# Reading mutations in a minibinder against a MerR family regulator

The target is a MerR family transcriptional regulator from Pseudomonadota.

Target sequence: MQTDITLSFEEIVRIGQCRREWLLELIEEDIISIEGRPEQAQFSGFQLARVRRAARISRDFDAGIPALGLIMRLLDEVEELRKPRPQADAAETV

Starting binder: SRRLVREAREGVLYAFAGYLDGDPRVTHEDVIRVLENAIRVYKRYGRSPYDKLEYYLFKALLPVFRRKLREARRAAGQ

A model of the two together, with the target as the first chain:
């Protein structure tokens, strides 16, 4: 699930195609959790995925940071709902 | 009832996640439909502070999806 890949702040900005200031806001609001200063933090593949998802939502829905925070919490709950439930996979045929 | 709130919430969550993942089976109309149902159910049965936060989020998302539907129809010449 987790990888050994770690990324710098600048690599997150480049790969995530986002503004530095916007990423700092995500960190400040704890949408993306890090240890220490952003410039020196190491980011995991999961954090990159969160940044990319947040960027898509921000663009697609013109969502500001407060709305984005709420949306990201709901999406975290979706991940819990998507855990393997064999009966649930069959329900989509209805 | 609490079951109705839970079911409405799950409908929104599955549809919204499917939309974000690009699932071709989830349309703008599908997301709008589940949002409208959830707004109605939450207004009637939603009691907790968390229910109210989700209610306002769903109300904020609904016009966004209605706008996306209009834009999609315009691009398709409809």

Every structure and outcome below reflects how a prediction model sees the interface, and none was measured in a lab.

## Round 1

Problem: Does F16L+L53A tend to improve or spoil the starting binder's predicted binding?

Solution: It tends to improve it, and this variant becomes the working design. The starting binder cannot be placed reliably on the target. Now Leu16, in binder helix 1, rests against target Phe61, while Ala53, in helix 3, grazes target Leu70. Smaller side chains may let the helices settle closer, though neither mutation can be credited alone.

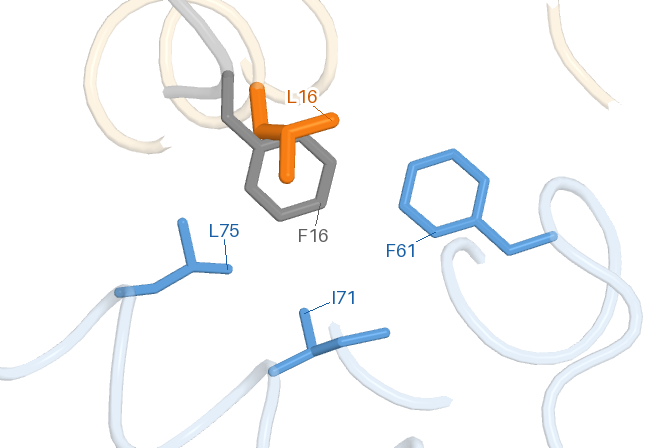
F16L, with the old side chain in gray, the new one in orange, and target Phe61, Ile71 and Leu75 in blue. Each close-up shows one of several predicted models, with close polar atoms joined by dashes; the text follows the consensus of the predictions, so the two can differ.

## Round 2

Problem: Is Y19Q+L20R tolerated without loss of predicted affinity?

Solution: No, predicted affinity falls sharply, and both mutations are dropped. In binder helix 1, Tyr19 lies against target Phe61. Binder Leu20 nestles among target Arg56, Ile57, Phe61 and Leu75, with a backbone hydrogen bond to Arg56. The variant has no dependable placement, plausibly because polar glutamine and charged arginine suit this largely oily patch poorly.

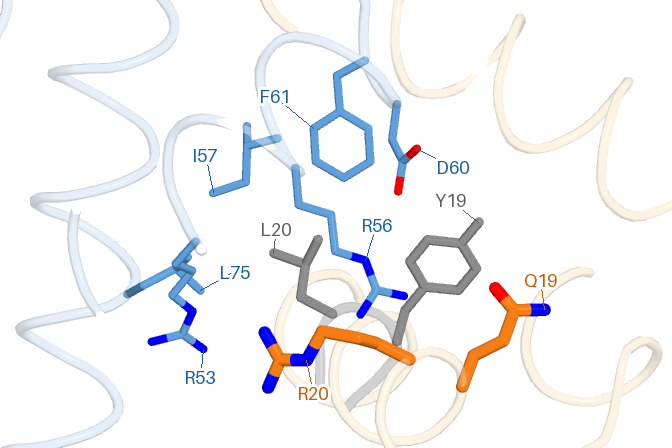
Y19Q+L20R laid onto the earlier design's pose, beside target Arg56, Ile57, Phe61 and Leu75.

## Round 3

Problem: Does L20Y+F65W leave modelled binding better or worse than the working design's?

Solution: Worse, so the binder keeps Leu20 and, in helix 3, Phe65. Both touch target Phe61, and with larger aromatics in their places the model finds no convincing arrangement. Crowding is a possible cause, but either mutation could be responsible.

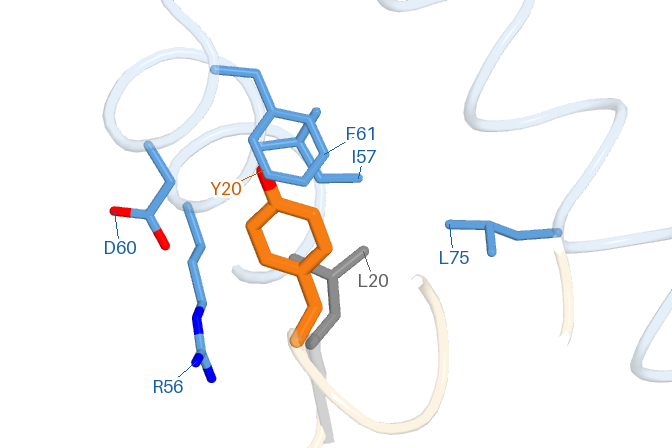
L20Y laid onto the earlier design's pose, with target Arg56, Ile57, Asp60, Phe61 and Leu75.

## Round 4

Problem: Is E10L+E54L expected to improve binding or spoil it?

Solution: It is expected to improve it, and both mutations carry forward. In binder helix 1, Glu10 skims target Leu81, and Leu10 lightly reaches target Glu77 too. In helix 3, Glu54 only brushes target Leu70 and Leu74, whereas Leu54 sits firmly against Leu74. Binder Arg9 also gains contact with target Leu74, and binder Tyr50 with target Arg73. Leucine probably suits this leucine-rich surface better than glutamate, whose charge is costly to bury.

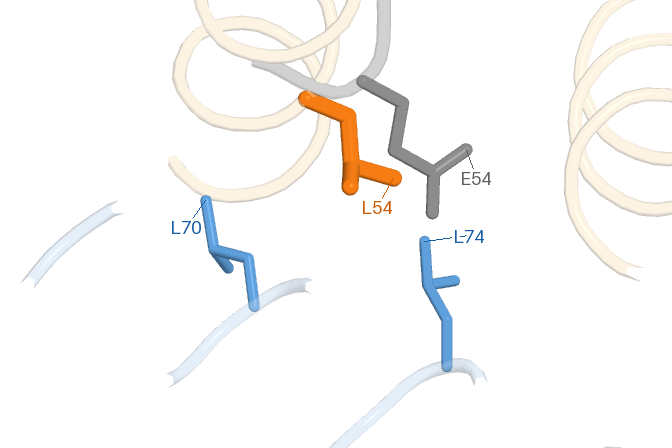
E54L beside target Leu70 and Leu74.

## Round 5

Problem: Can the binder take L13I without losing predicted affinity?

Solution: Yes, predicted affinity even improves, and Ile13 joins the working design. Both residues reach from binder helix 1 to target Leu74, Glu77 and Val78. Isoleucine branches closer to the backbone, but the unchanged contacts do not explain the gain.

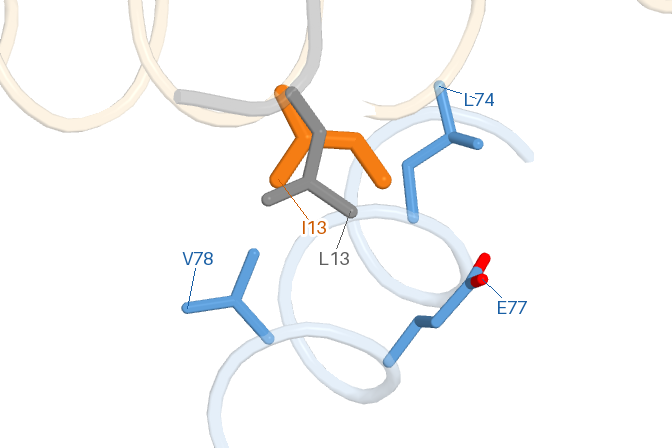
L13I beside target Leu74, Glu77 and Val78.

## Round 6

Problem: Compared with the working design, is I13A+Y19M predicted to bind better or worse?

Solution: Better, and both helix 1 mutations are kept. Binder Ala13 retains target Leu74 but gives up Glu77 and Val78. Binder Met19 leans on target Phe61, as tyrosine does. Elsewhere, binder Leu10 settles against target Glu77 and Leu81, while binder Leu61 leaves target Phe61. Small, helix-favoring alanine may help the helix seat, or flexible methionine may fit better; their effects cannot be separated here.

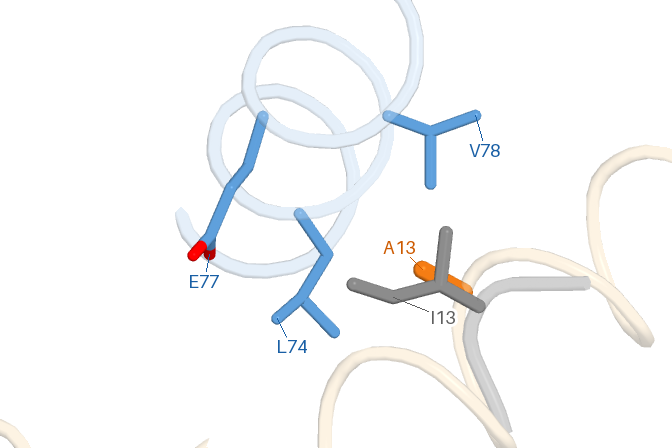
I13A beside target Leu74, Glu77 and Val78.

## Round 7

Problem: Does Y14M tend to help or harm computed binding?

Solution: It seems to do neither, so Tyr14 stays in binder helix 1. Either side chain lies against target Val78, suggesting that this contact needs nonpolar surface more than an aromatic ring.

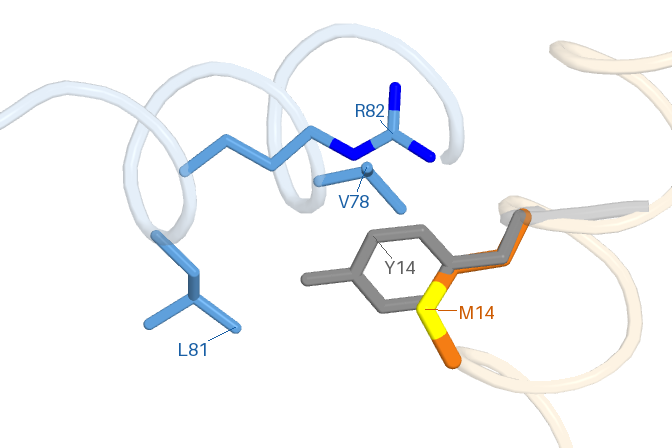
Y14M with target Val78, Leu81 and Arg82.

## Round 8

Problem: Is predicted affinity preserved with R9Y+L57N?

Solution: No, the predicted loss is large, and the working design stands. In binder helix 1, Tyr9 still touches target Leu74 and Glu77 but lacks arginine's salt bridge to Glu77. In helix 3, Leu57 spans target Ala67, Leu70 and Ile71, while Asn57 keeps only Leu70.

The binder also shifts. Its Leu16 leaves target Phe61, and its Tyr50 and Ala53 leave target Leu70. New contacts do not compensate: binder Ala17 meets target Val78, binder Leu20 meets target Leu75, and binder Tyr50 hydrogen-bonds to target Arg73. The missing charge pair and a polar amide on a nonpolar patch are both plausible causes.

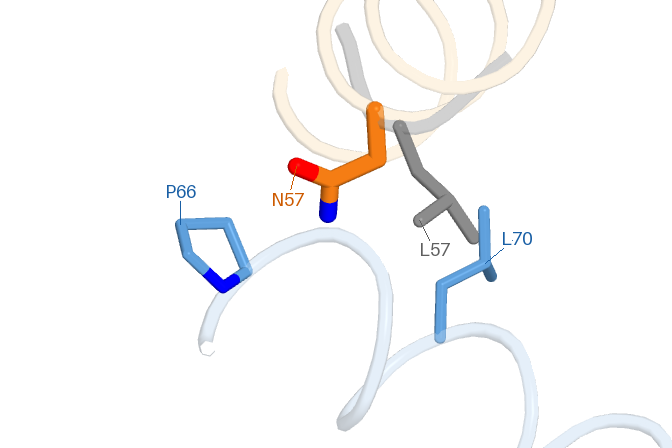
L57N with the old binder laid onto the new pose, beside target Pro66 and Leu70.

## Round 9

Problem: Does A17D+L61F make predicted binding stronger or weaker than the working design's?

Solution: Weaker, so neither is kept. In binder helix 1, Ala17 just grazes target Leu75, whereas Asp17 forms salt bridges with target Arg53 and Arg82. In helix 3, the new phenylalanine keeps leucine's contact with target Ile71 and adds target Phe61, but binder Met19 and Val64 lose their hold on that target ring. The added bulk may displace them, and the salt bridges may not repay the cost of stripping water from aspartate.

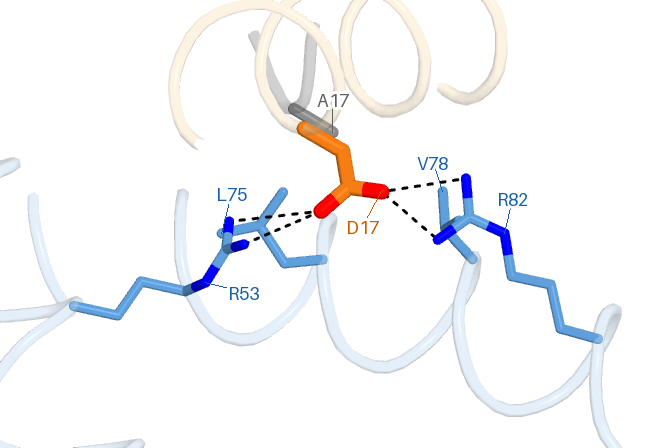
A17D with target Arg53, Leu75, Val78 and Arg82.

## Round 10

Problem: Would Y50H improve or spoil modelled binding?

Solution: Apparently neither, and Tyr50 remains. From binder helix 3, tyrosine rests against target Leu70 and Arg73, which the smaller histidine only skims. Close packing here seems to add little.

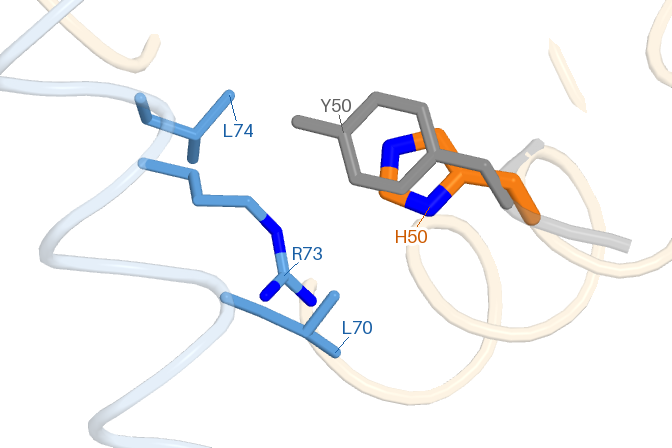
Y50H with target Leu70, Arg73 and Leu74.

## Round 11

Problem: Is L10V tolerated with no drop in computed affinity?

Solution: Yes, computed affinity is about unchanged, and the working design keeps Leu10. The shorter valine in binder helix 1 holds target Leu81 but loses Glu77, while binder Ala13 gains target Val78. These changes may offset each other.

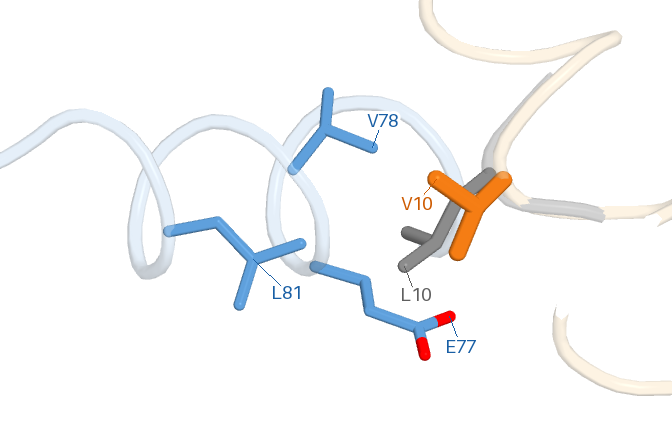
L10V with target Glu77, Val78 and Leu81.

## Round 12

Problem: With R9T+L20W, should we expect better or worse binding than from the working design?

Solution: Far worse in the prediction, so both helix 1 mutations are discarded. Binder Thr9 only brushes target Leu74 and Glu77, and the salt bridge is gone. Binder Leu20 fits against target Arg56, Ile57 and Phe61. Trp20 instead lies against target Ile57, Ile71 and Leu75, with a hydrogen bond to Asp60 and a backbone one to Arg56.

Binder Asp21 gains a salt bridge to target Arg53, and binder Leu61 regains target Phe61. However, binder Leu16 and Met19 lose that ring, and binder Leu10 loses target Glu77. Bulky tryptophan may disrupt the surrounding fit, though losing Arg9 could matter as much.

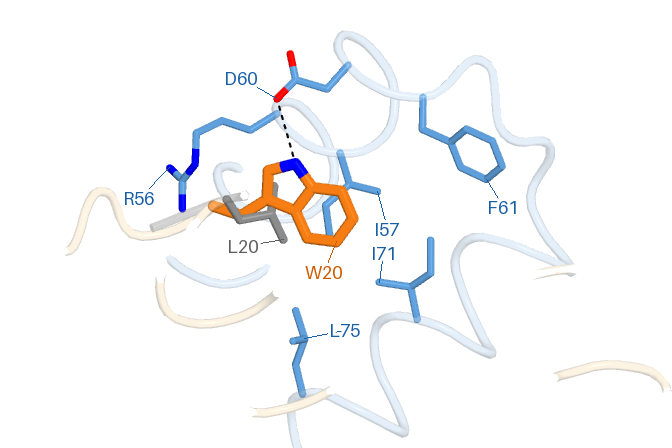
L20W with target Arg56, Ile57, Asp60, Phe61, Ile71 and Leu75.

## Round 13

Problem: Does Y50L tend to strengthen or weaken predicted binding?

Solution: It seems to do neither, and Tyr50 stays. Binder Leu50 maintains the contact with target Arg73 but not Leu70. As with histidine, the result suggests a permissive position.

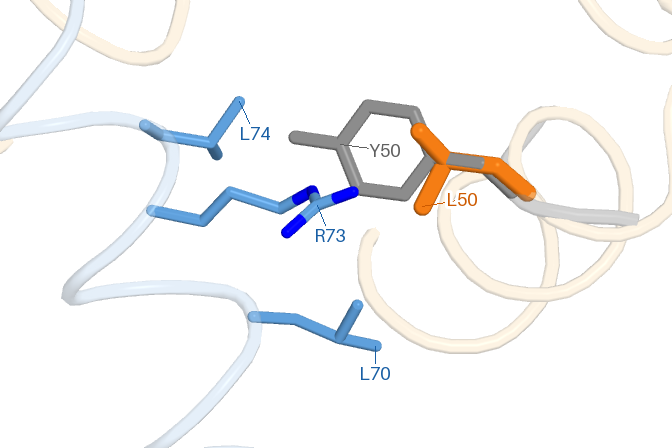
Y50L with target Leu70, Arg73 and Leu74.

## Round 14

Problem: Can L20G+L57K be introduced without sacrificing modelled affinity?

Solution: No, modelled affinity drops steeply, and both leucines stay. Binder Leu20 covers target Arg56, Ile57 and Phe61, and binder Leu57 covers target Ala67, Leu70 and Ile71. The variant cannot be placed with confidence. Glycine removes a side chain and can loosen helix 1, while lysine brings charge to the oily face of helix 3. Either could account for the loss.

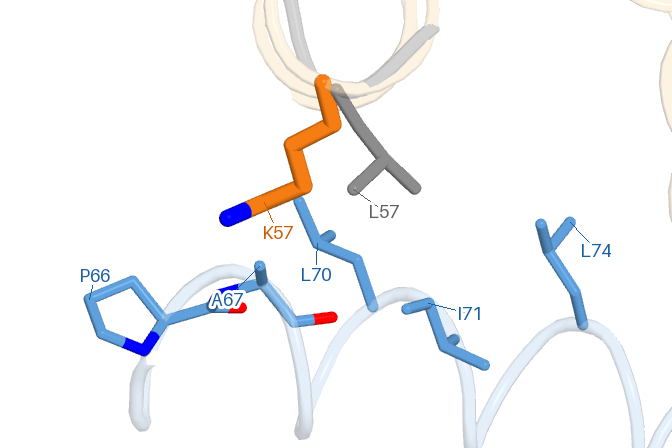
L57K laid onto the earlier design's pose, with target Pro66, Ala67, Leu70, Ile71 and Leu74.

## Round 15

Problem: Does D30V+G77R leave predicted binding better or worse than the working design's?

Solution: Neither; predicted binding looks about equal, and the pair is not adopted. Binder position 30 is in helix 2 and position 77 is in a loop. Neither makes lasting contact with the target before or after, which probably explains the result.

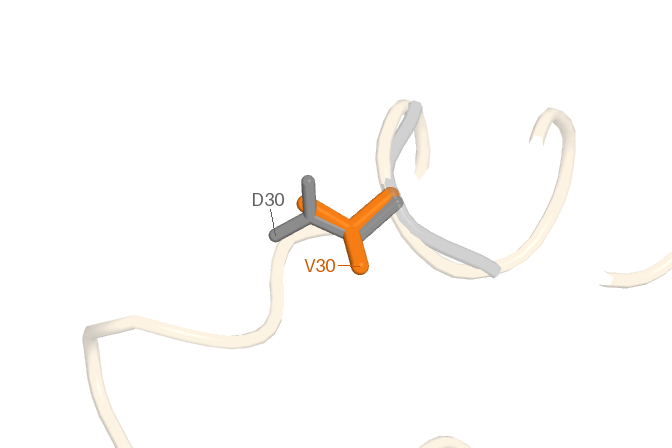
D30V, with no target residue close enough to be drawn.

## Round 16

Problem: Is Y14L expected to help binding or hinder it?

Solution: Seemingly neither, so the binder retains Tyr14. Leucine meets target Val78 just as tyrosine and methionine do, suggesting that various sizeable hydrophobic side chains serve here.

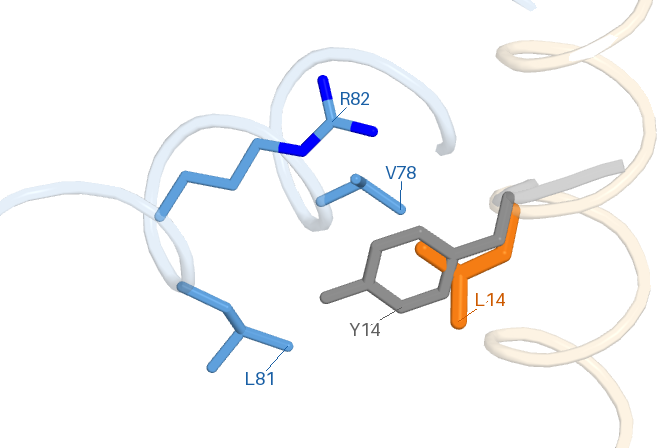
Y14L with target Val78, Leu81 and Arg82.

## The overall best design

The best design is the working design from round 6, which carries E10L+L13A+F16L+Y19M+L53A+E54L relative to the start. It is predicted to bind far better than the starting binder, with a confidently modelled interface.

Final binder: SRRLVREARLGVAYALAGMLDGDPRVTHEDVIRVLENAIRVYKRYGRSPYDKALYYLFKALLPVFRRKLREARRAAGQ

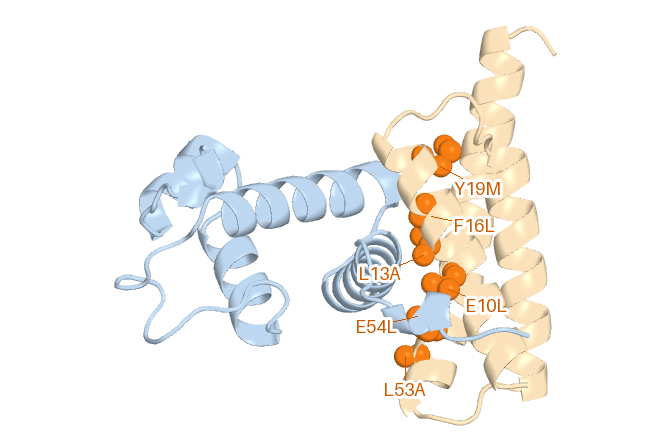
The whole final complex, with the target in pale blue, the binder in pale orange, and side chains that differ from the start as orange spheres.

## What this target wants from a binder

The predictions favor a mostly nonpolar face built from binder helices 1 and 3. Binder Leu16, Met19, Leu20, Val64 and Phe65 surround target Phe61. Binder Ala13, Ala53, Leu54, Leu57, Phe58 and Leu61 cover the strip formed by target Ala67, Leu70, Ile71 and Leu74. Medium-sized hydrophobic side chains suit much of this face, and alanine suffices at binder positions 13 and 53. The favored design also pairs binder Arg9 with target Glu77 and hydrogen-bonds binder Lys68 to the backbone of target Asp60.

Other binder positions offer choice: leucine or valine at 10; tyrosine, methionine or leucine at 14; and tyrosine, histidine or leucine at 50.

The predictions favor keeping binder Arg9, Leu20 and Leu57, since every variant replacing one fares worse, although each carries a second mutation. With the same caution, they argue against polar or charged groups on the oily patches and against larger aromatics near target Phe61, even in variants that gain salt bridges or hydrogen bonds.